# Reshaping a nanobody's contacts with a cold shock domain protein

The starting design was a nanobody of 124 residues, modelled with all three of its binding loops (CDR1, CDR2 and CDR3) against a cold shock domain-containing protein from the bacterial candidate phyla. All structures and changes in binding described here came from computation, not experiment.

Target sequence: MIGSIKRLTDKGFGFIGVEGEEKDLFFHSSALVGVAFDELREGDAVSFETEDSDKGPRATNVQLASDDQSADADEDVA

Starting nanobody: QVQLVESVGGLVQPGDSLRLSCAASGPRVSSYNRAWFRQVPGKEREFVSHISFTGGTYYADSVEGRFTISRDSAKRTVYLQMNTLAPEDTAAYYCAAKRGFPSNRDDPEEYQSWGQGTLVTVSS

Predicted complex (target, then binder):
């Protein structure tokens, strides 16, 4: 699935917005792959999977969209 | 913030085709929705087409079926294939970019980054 980072907290978790869904999807920083939590910004496009948890659905395997991955990026910032 | 650079437009005949491209540079290009607008002097910018960061495509009624928006993510470039061009398609064409979900994809004020514009003229 593809979504956009809607909110990031200073407690190591955030929320992903999904097109057509009114409720944002929770993710914990431990679900991130290939990007650090402090590198994320609101509006970043992410790919992810969903799973059920004791507290409701959450995102897993959360990655930046393919050309935004910081490990791959040869950023044009010198 | 991303920077957008449009291809050169052109002068064509009615019924001809033309492809515009819009290359993006800067951080997080894949997080941006990309769009084309056009403007005739003395009129407001008109929505033409939109490709969301999720890959969904949208078209103004006046161009649907004739124009196709597409994206080459490896080149950070969006294309507008314009087929069956008519004199009413004559305008300055602008590419635009909006980070995250737009509230109204048709509204130019939603978009944070813009190209310089390129002129397409369809003679009669």
């Amino acid at each position: 699935m593809i979504g956009s980072i809607k909110r990031l907290t200073d407690k190591g978790f955030g929320f992903i917005g999904v097109e057509g869904e009114e409720k944002d999807l929770f993710f914990h920083s431990s679900a991130l792959v290939g990007v650090a939590f402090d590198e994320l910004r609101e509006g970043d496009a992410v790919s992810f999977e969903t799973e059920d948890s004791d507290k409701g659905p959450r995102a897993t395997n959360v990655q930046l969209a393919s050309d935004d991955q910081s490990a791959d990026a040869d950023e044009d910032v010198a | 913030q991303v920077q957008l650079v449009e291809s050169v437009g052109g002068l064509v005949q009615p019924g001809d085709s033309l492809r515009l491209s819009c290359a993006a540079s800067g951080p997080r290009v894949s997080s941006y929705n990309r769009a084309w607008f056009r403007q005739v002097p003395g009129k407001e910018r008109e929505f033409v087409s939109h490709i969301s960061f999720t890959g969904g495509t949208y078209y103004a009624d006046s161009v649907e079926g004739r124009f196709t928006i597409s994206r080459d993510s490896a080149k950070r470039t969006v294309y507008l294939q314009m087929n069956t061009l008519a004199p009413e398609d004559t305008a300055a064409y602008y590419c635009a970019a909006k980070r995250g979900f737009p509230s109204n994809r048709d509204d130019p004020e939603e978009y944070q980054s813009w190209g310089q514009g390129t002129l397409v003229t369809v003679s009669s």

Residues are numbered sequentially along each chain, not by an antibody scheme, and those not marked as the target's belong to the nanobody.

In CDR1, Arg28 formed a salt bridge with target Asp44, while Val29, Ser30 and Ser31 made hydrogen bonds to the target's Ala45, Asp67 and Asp68. In CDR2, Phe53 lay across the target's N-terminal strand and Thr54 hydrogen-bonded to target Glu19. CDR3 supplied another salt bridge to target Asp44, from Arg99, and set Phe101 against the target's Ser4, Gly17, Val18 and Glu19.

Each candidate was made from, and compared with, the best design up to that point, called the parent.

## Around the target's Asp44 and acidic tail

The first candidate combined Ser30→Gly with Asn33→Ser and was predicted to bind worse. Ser30 had hydrogen-bonded to the target's Asp67 and Asp68 through both backbone and side chain, whereas Asn33 had no lasting contact. Glycine removes the hydroxyl and loosens the loop, which may have mattered, but the candidate could not be placed reliably on the target.

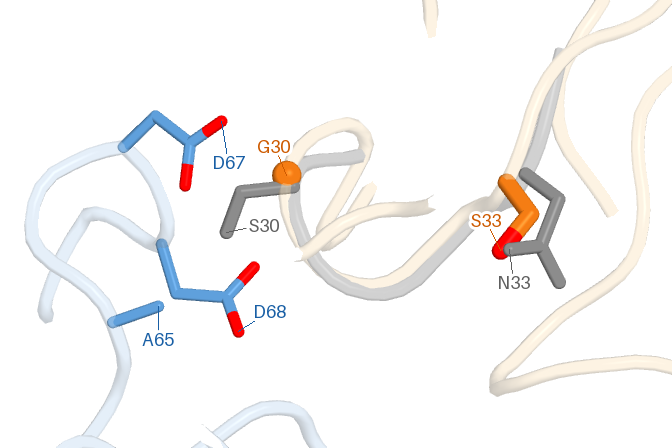
Ser30→Gly and Asn33→Ser near the target's Ala65, Asp67 and Asp68, with old side chains in gray, new ones in orange and target residues in blue. Each close-up shows one of several predicted models, with close polar atoms joined by dashes; the text counts only contacts that most of the models share.

Arg28→Phe together with Ser52→Asn also lowered predicted binding, and left the position of the nanobody uncertain. Besides its salt bridge, Arg28 had bonded to the backbone of target Glu39 and rested against target Leu64. A phenyl ring can pack, but offers neither charge nor a hydrogen-bond donor. Ser52 had only grazed target Glu19, so the arginine seemed the likelier loss.

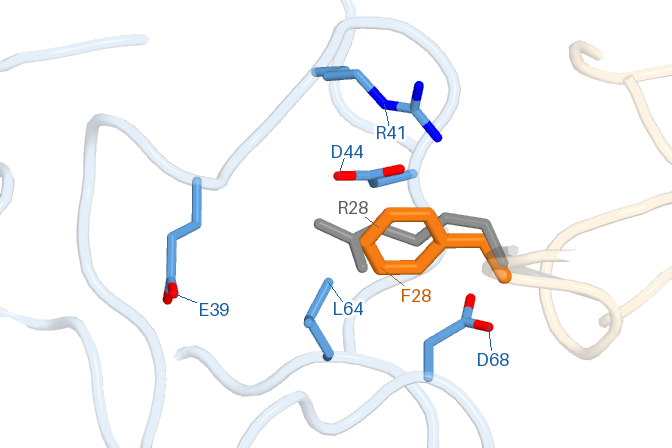
Arg28→Phe, laid onto the parent's pose, with the target's Glu39, Arg41, Asp44, Leu64 and Asp68.

A candidate carrying Phe53→Asn and Arg99→Trp was predicted to bind worse. Phe53 had covered the target's Ile2, Gly3, Ser4 and Ala45, a largely nonpolar patch poorly matched to an amide. Arg99 had paired with target Asp44 and bonded to the backbone of target Glu42, and tryptophan lacks its charge. No dependable complex emerged, and either change could have been responsible.

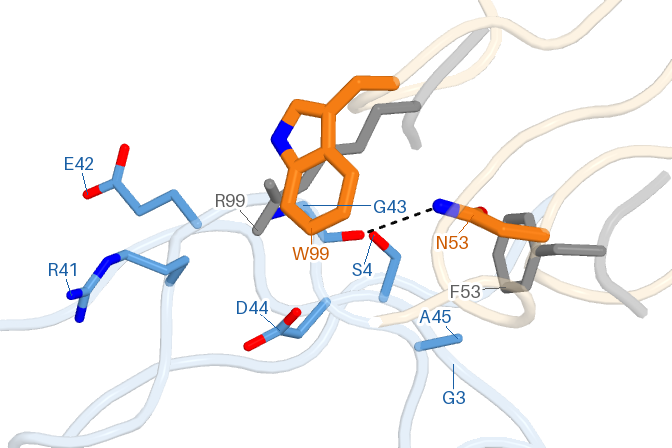
Arg99→Trp and Phe53→Asn beside the target's Gly3, Ser4 and Arg41 through Ala45.

With Val29→Thr and Ser31→Ile, predicted binding again fell and the binding mode was unclear. Val29 had reached target Asp68 through its backbone, which threonine could in principle still do. Ser31 had nestled against the target's Asp44 and Ala45, hydrogen-bonding to the latter's backbone. Isoleucine is bulkier and has no hydroxyl, so it may have fitted badly.

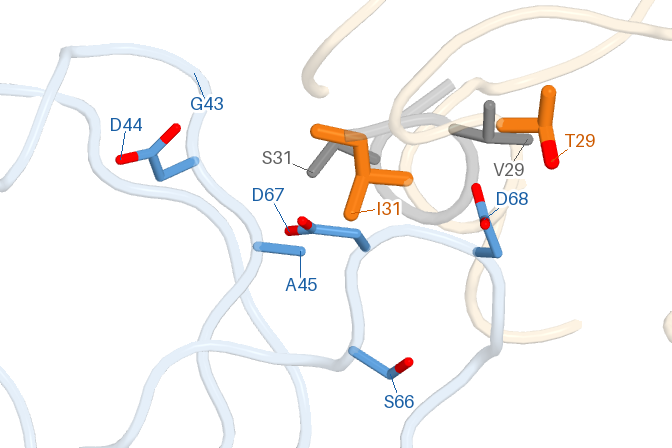
Ser31→Ile and Val29→Thr with the target's Gly43 through Ala45 and Ser66 through Asp68.

Ser30→Leu on its own was predicted to bind about as well as the parent. The serine's hydrogen bonds to the target's Asp67 and Asp68 gave way to packing along the target's Ala65, Ser66 and Asp67. Those hydrogen bonds therefore appeared replaceable, perhaps because exposed polar groups are satisfied just as well by water. The starting design remained the parent.

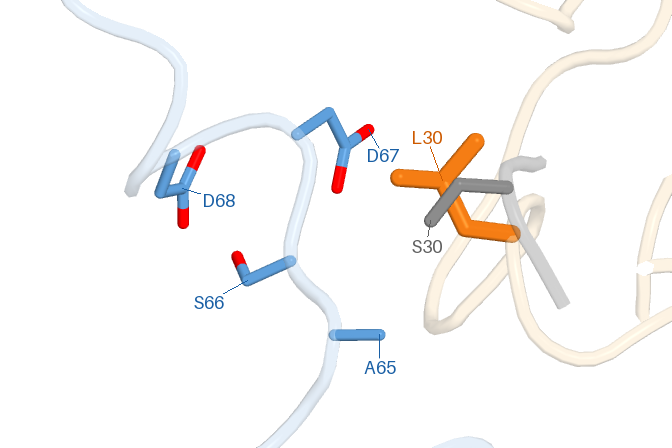
Ser30→Leu alongside the target's Ala65, Ser66, Asp67 and Asp68.

## The target's strands and the loops facing them

Phe101→Val left predicted binding essentially unchanged and was not kept. The smaller side chain still met the target's Gly17, Val18 and Glu19 but no longer reached target Ser4. Meanwhile, target Glu19 gained a hydrogen bond from Ser52, packing from Pro102 and a salt bridge from Arg105, and Ser30 lost its bond to target Asp67. The gains and losses may have cancelled out.

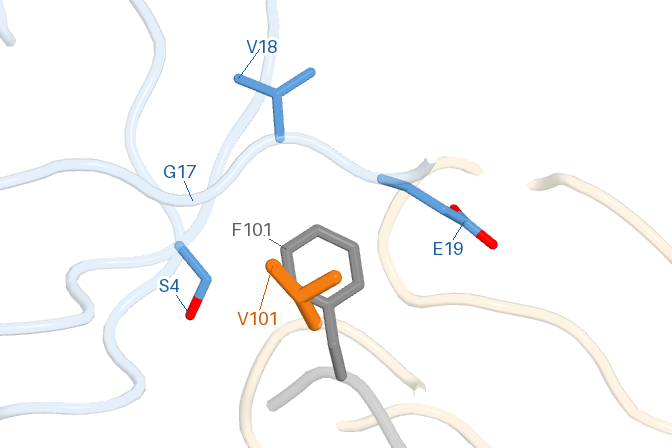
Phe101→Val against the target's Ser4, Gly17, Val18 and Glu19.

In CDR1, the pair Pro27→Ala and Ser31→Arg was predicted to bind worse, with no convincing placement on the target. Pro27 had merely brushed target Asp76, though it may have stiffened the loop. Arginine might seem a natural partner for target Asp44, but Ser31 already sat close against that residue and target Ala45. As with isoleucine, room may have been short, although neither replacement was tested alone.

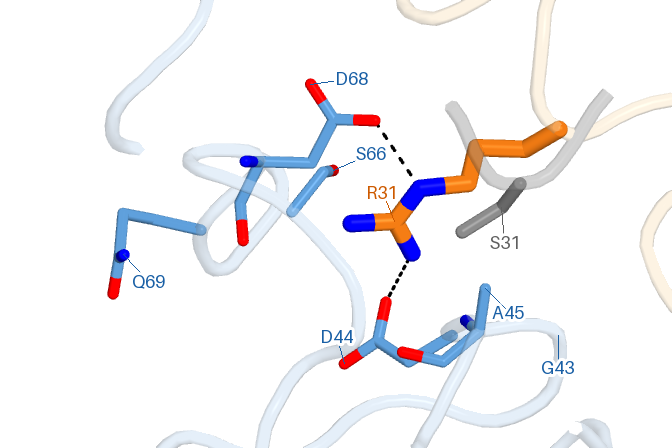
Ser31→Arg among the target's Gly43, Asp44, Ala45, Ser66, Asp68 and Gln69.

Predicted binding also dropped with the single change Gly100→Leu. This CDR3 glycine had made only glancing contact with the target's Ser4 and Gly43, yet replacing it left the complex poorly defined. Glycine can matter by taking up little space or by letting the backbone turn tightly, and leucine may have interfered with either role.

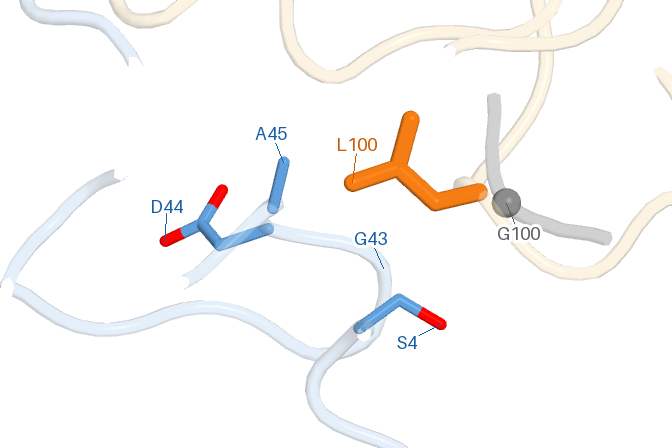
Gly100→Leu next to the target's Ser4, Gly43, Asp44 and Ala45.

The candidate with Gly26→His and Phe101→Lys was predicted to bind worse and could not be positioned with confidence. Gly26 had no persistent contact, while Phe101 had lain over the target's Ser4 and Gly17 through Glu19. Since valine was tolerated at 101, losing the ring was an incomplete explanation. A charge may have suited that packing site poorly, or histidine may have disturbed CDR1.

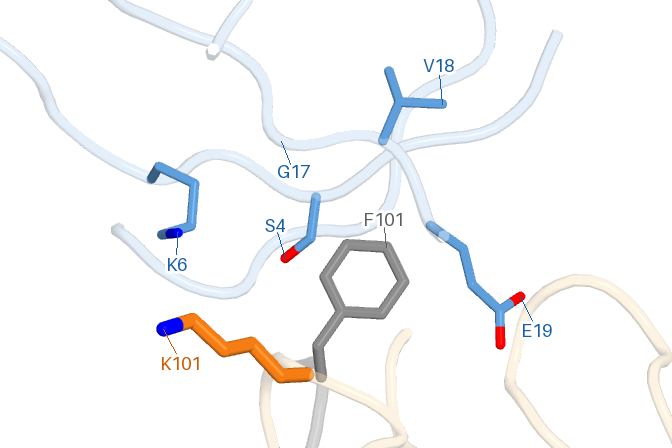
Phe101→Lys, laid onto the parent's pose, with the target's Ser4, Lys6, Gly17, Val18 and Glu19.

Phe53→Ile, in CDR2, was predicted to bind far better. Isoleucine kept the packing against the target's Ile2, Ser4 and Ala45 but gave up target Gly3, which Phe101 now touched. Ser52 also gained a hydrogen bond to target Glu19. A compact hydrophobic side chain plausibly covered the patch while letting its neighbours settle more snugly. This candidate became the parent.

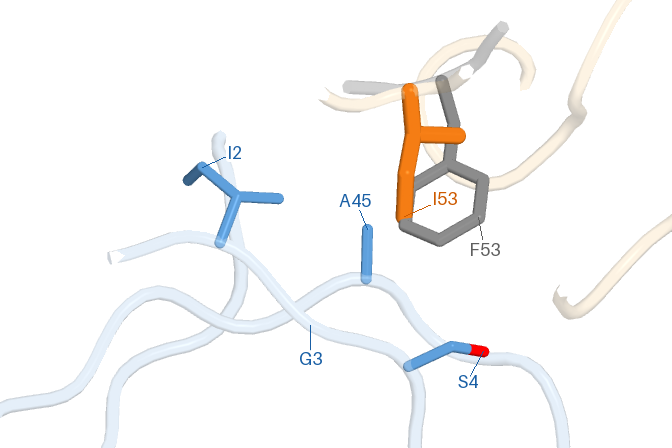
Phe53→Ile over the target's Ile2, Gly3, Ser4 and Ala45.

## Between the target's Ser4 and Glu19

Adding Gly100→Gln to this parent weakened predicted binding. Where glycine had hardly touched the target, glutamine packed against target Ser4 and hydrogen-bonded to its side chain and backbone, and Phe101 reached target Lys6. However, Ser52 and Thr54 lost their bonds to target Glu19, and Ile53 came away from target Ala45. Together with the leucine result, this suggested that a side chain at 100 disrupts the surrounding fit even when it makes contacts of its own.

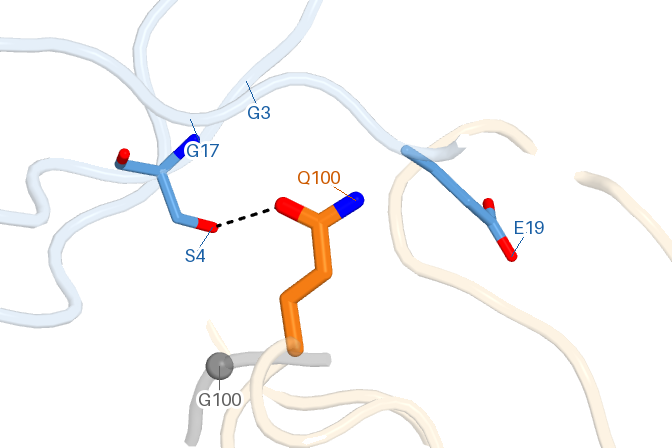
Gly100→Gln, with the parent laid onto the new pose, near the target's Gly3, Ser4, Gly17 and Glu19.

Ser52→Glu combined with Arg99→Pro was predicted to bind far worse, and no reliable pose was found. The first change put a negative charge where serine had bonded to the negatively charged target Glu19. The second removed the side chain that had paired with target Asp44, and also constrained the CDR3 backbone. Both were plausible causes, and their effects could not be separated.

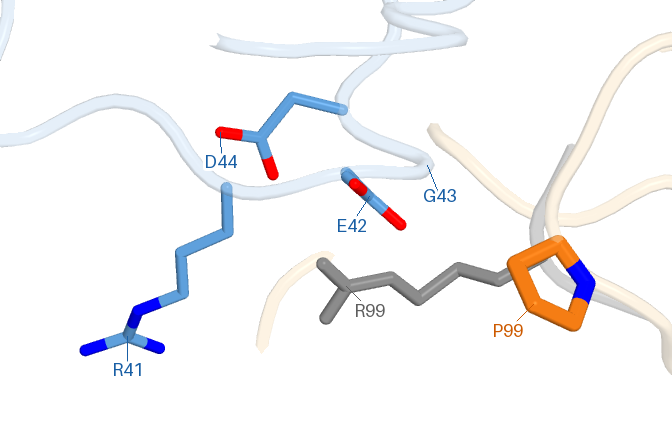
Arg99→Pro, laid onto the parent's pose, beside the target's Arg41, Glu42, Gly43 and Asp44.

For Glu110→Ser, in CDR3, the prediction was worse binding, although neither residue had a steady hold on the target. Arg105 gained a salt bridge to target Glu19, but Ile53 lost target Ala45 and Phe101 lost the target's Gly3 and Ser4. Glu110 may have helped shape the loop, though the contacts did not show how its effect travelled.

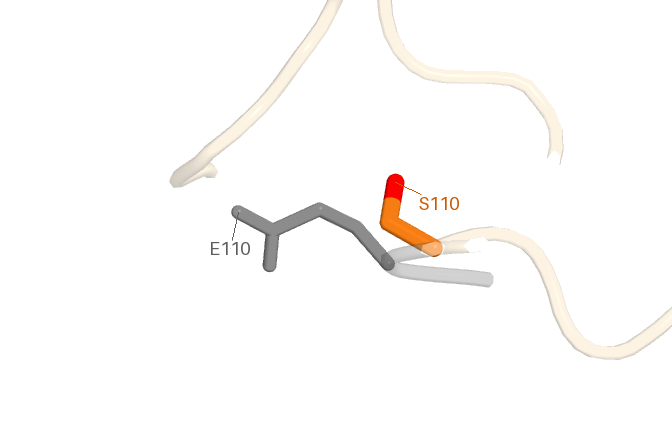
Glu110→Ser, with no target residue near enough to be drawn.

A candidate with Phe101→Tyr and Arg105→Tyr was predicted to bind much worse and had no well-defined position on the target. Phe101 had been packed against the target's Gly3, Ser4 and Gly17 through Glu19, where an added hydroxyl may have been hard to accommodate. Arg105 had only skimmed target Glu19, but removing its charge could also have contributed.

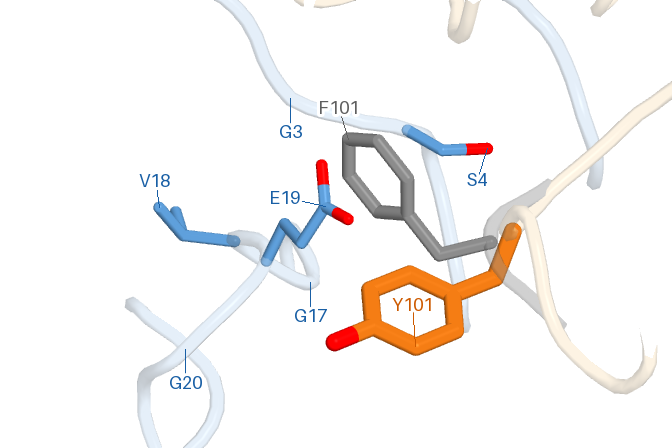
Phe101→Tyr with the target's Gly3, Ser4 and Gly17 through Gly20.

## The acidic side chains at target positions 44 and 19

Ser30→Leu, this time paired with Arg99→Lys, was predicted to bind far better. In this parent, Ser30 had hydrogen-bonded to the backbone of target Ser66, and leucine packed against that residue instead. Lysine gave up arginine's bond to the backbone of target Glu42, but kept the salt bridge to target Asp44 and packed against both it and target Gly43.

The slimmer lysine may have fitted better beside the positively charged target Arg41. However, it was never tested alone, and leucine's earlier neutral result came from a different parent, so the gain belonged to the pair. Both changes were carried forward.

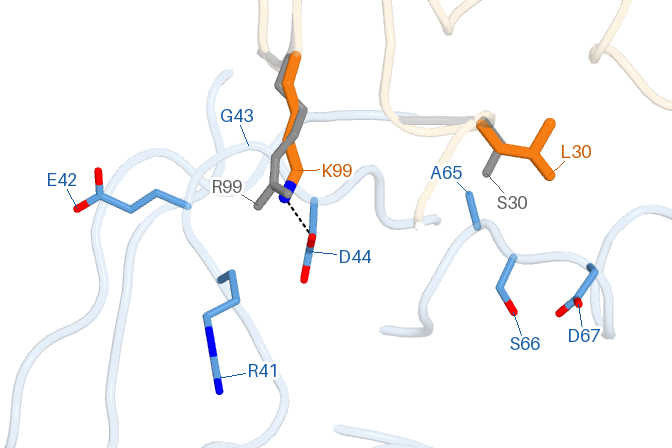
Arg99→Lys and Ser30→Leu with the target's Arg41 through Asp44 and Ala65 through Asp67.

Gln112→Asp made no appreciable difference to predicted binding. This CDR3 position had no consistent contact with the target before or after, and although the nanobody shifted somewhat, the change was not retained.

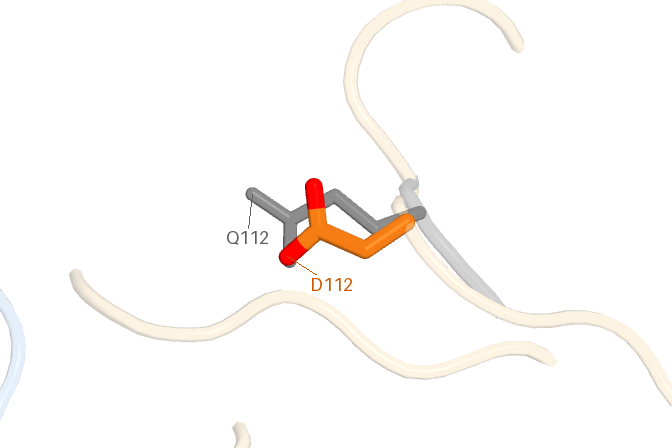
Gln112→Asp, which lies too far from the target for any of its residues to be drawn.

Predicted binding was far worse with Arg28→Val and Phe101→Met, and the complex could not be modelled convincingly. Valine could not reproduce the arginine's salt bridge to target Asp44 or its bond to the backbone of target Glu39. Methionine remained hydrophobic but replaced a rigid ring with a flexible chain. The earlier tolerance of valine at 101 pointed toward position 28 as the costlier loss, without proving it.

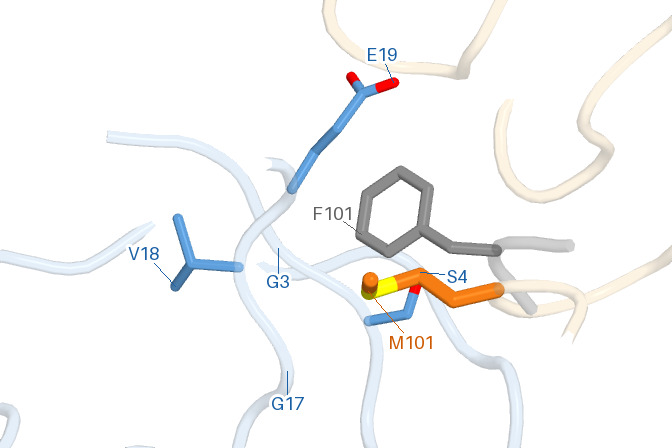
Phe101→Met against the target's Gly3, Ser4, Gly17, Val18 and Glu19.

The candidate combining Leu30→Gly with a return of Lys99→Arg was predicted to bind worse. Glycine traded packing on target Ser66 for a backbone hydrogen bond to target Asp68. Arginine kept the salt bridge and regained the bond to the backbone of target Glu42, but the pose shifted, leaving both Arg99 and Arg28 close to target Arg41. Repulsion between these like charges may have added to the loss of the leucine's packing.

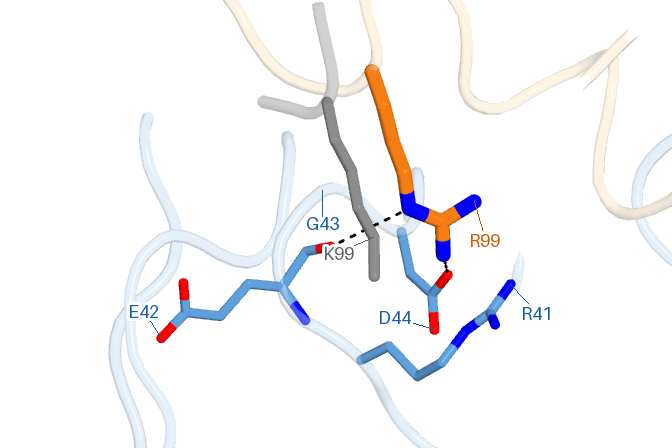
Lys99→Arg beside the target's Arg41, Glu42, Gly43 and Asp44.

Gly56→Arg together with Asp106→Gln was predicted to bind better. In CDR2, Gly56 had made no steady contact, and arginine now lay against target Glu19, though without a salt bridge. Position 106 stayed out of contact. Both changes made the nanobody more positive, which may have suited this acidic target, but neither could be credited alone. Both were kept.

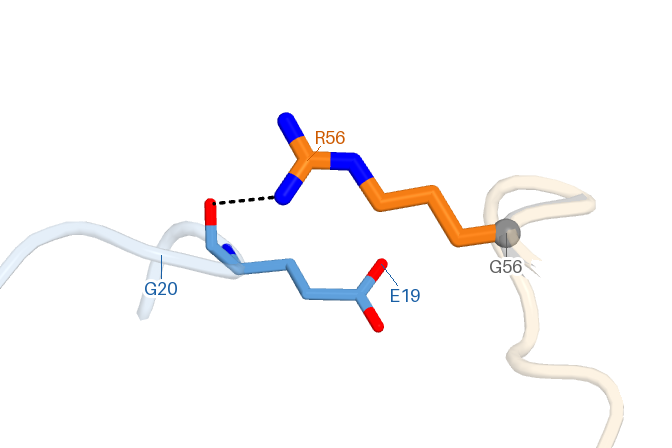
Gly56→Arg, with the parent laid onto the new pose, near the target's Glu19 and Gly20.

## The interface as a whole

The best design carried Ser30→Leu, Phe53→Ile, Gly56→Arg, Arg99→Lys and Asp106→Gln. It had a confidently modelled interface and was predicted to bind far better than the starting nanobody.

Final nanobody: QVQLVESVGGLVQPGDSLRLSCAASGPRVLSYNRAWFRQVPGKEREFVSHISITGRTYYADSVEGRFTISRDSAKRTVYLQMNTLAPEDTAAYYCAAKKGFPSNRQDPEEYQSWGQGTLVTVSS

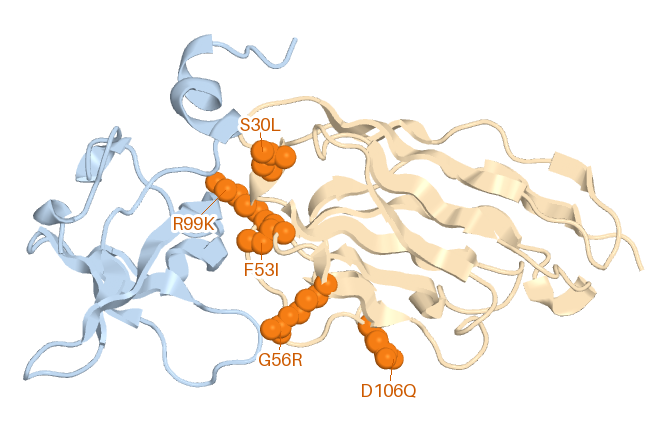
The final complex, with the target in pale blue, the nanobody in pale orange and the side chains that differ from the start as orange spheres.

The predictions favored two polar anchors with nonpolar packing between them. At target Asp44, they favored positive side chains, namely Arg28 and Lys99, with a small Ser31 bonding to the backbone of target Ala45. At target Glu19, they favored hydroxyl donors from Ser52, Thr54 and Tyr58, with Arg56 alongside. Between these, compact Ile53 covered the target's Ile2 and Ala45, and Phe101 spanned the target's Gly3, Ser4 and Gly17 through Glu19, although valine had sufficed at 101 in the starting design. Leu30 added packing at the edge, ending up against target Ala65.

The predictions argued against a bulky side chain in place of Gly100 and against swapping Glu110 for serine. Less certainly, because the changes came in pairs, they also argued against removing the charge at 28 or 99, enlarging 31, putting polar groups at 53 or 101, placing an acid beside target Glu19, or crowding arginines near target Arg41. Above all, they favored changes that preserved both anchors and the packing between them over changes that won a new bond at their expense.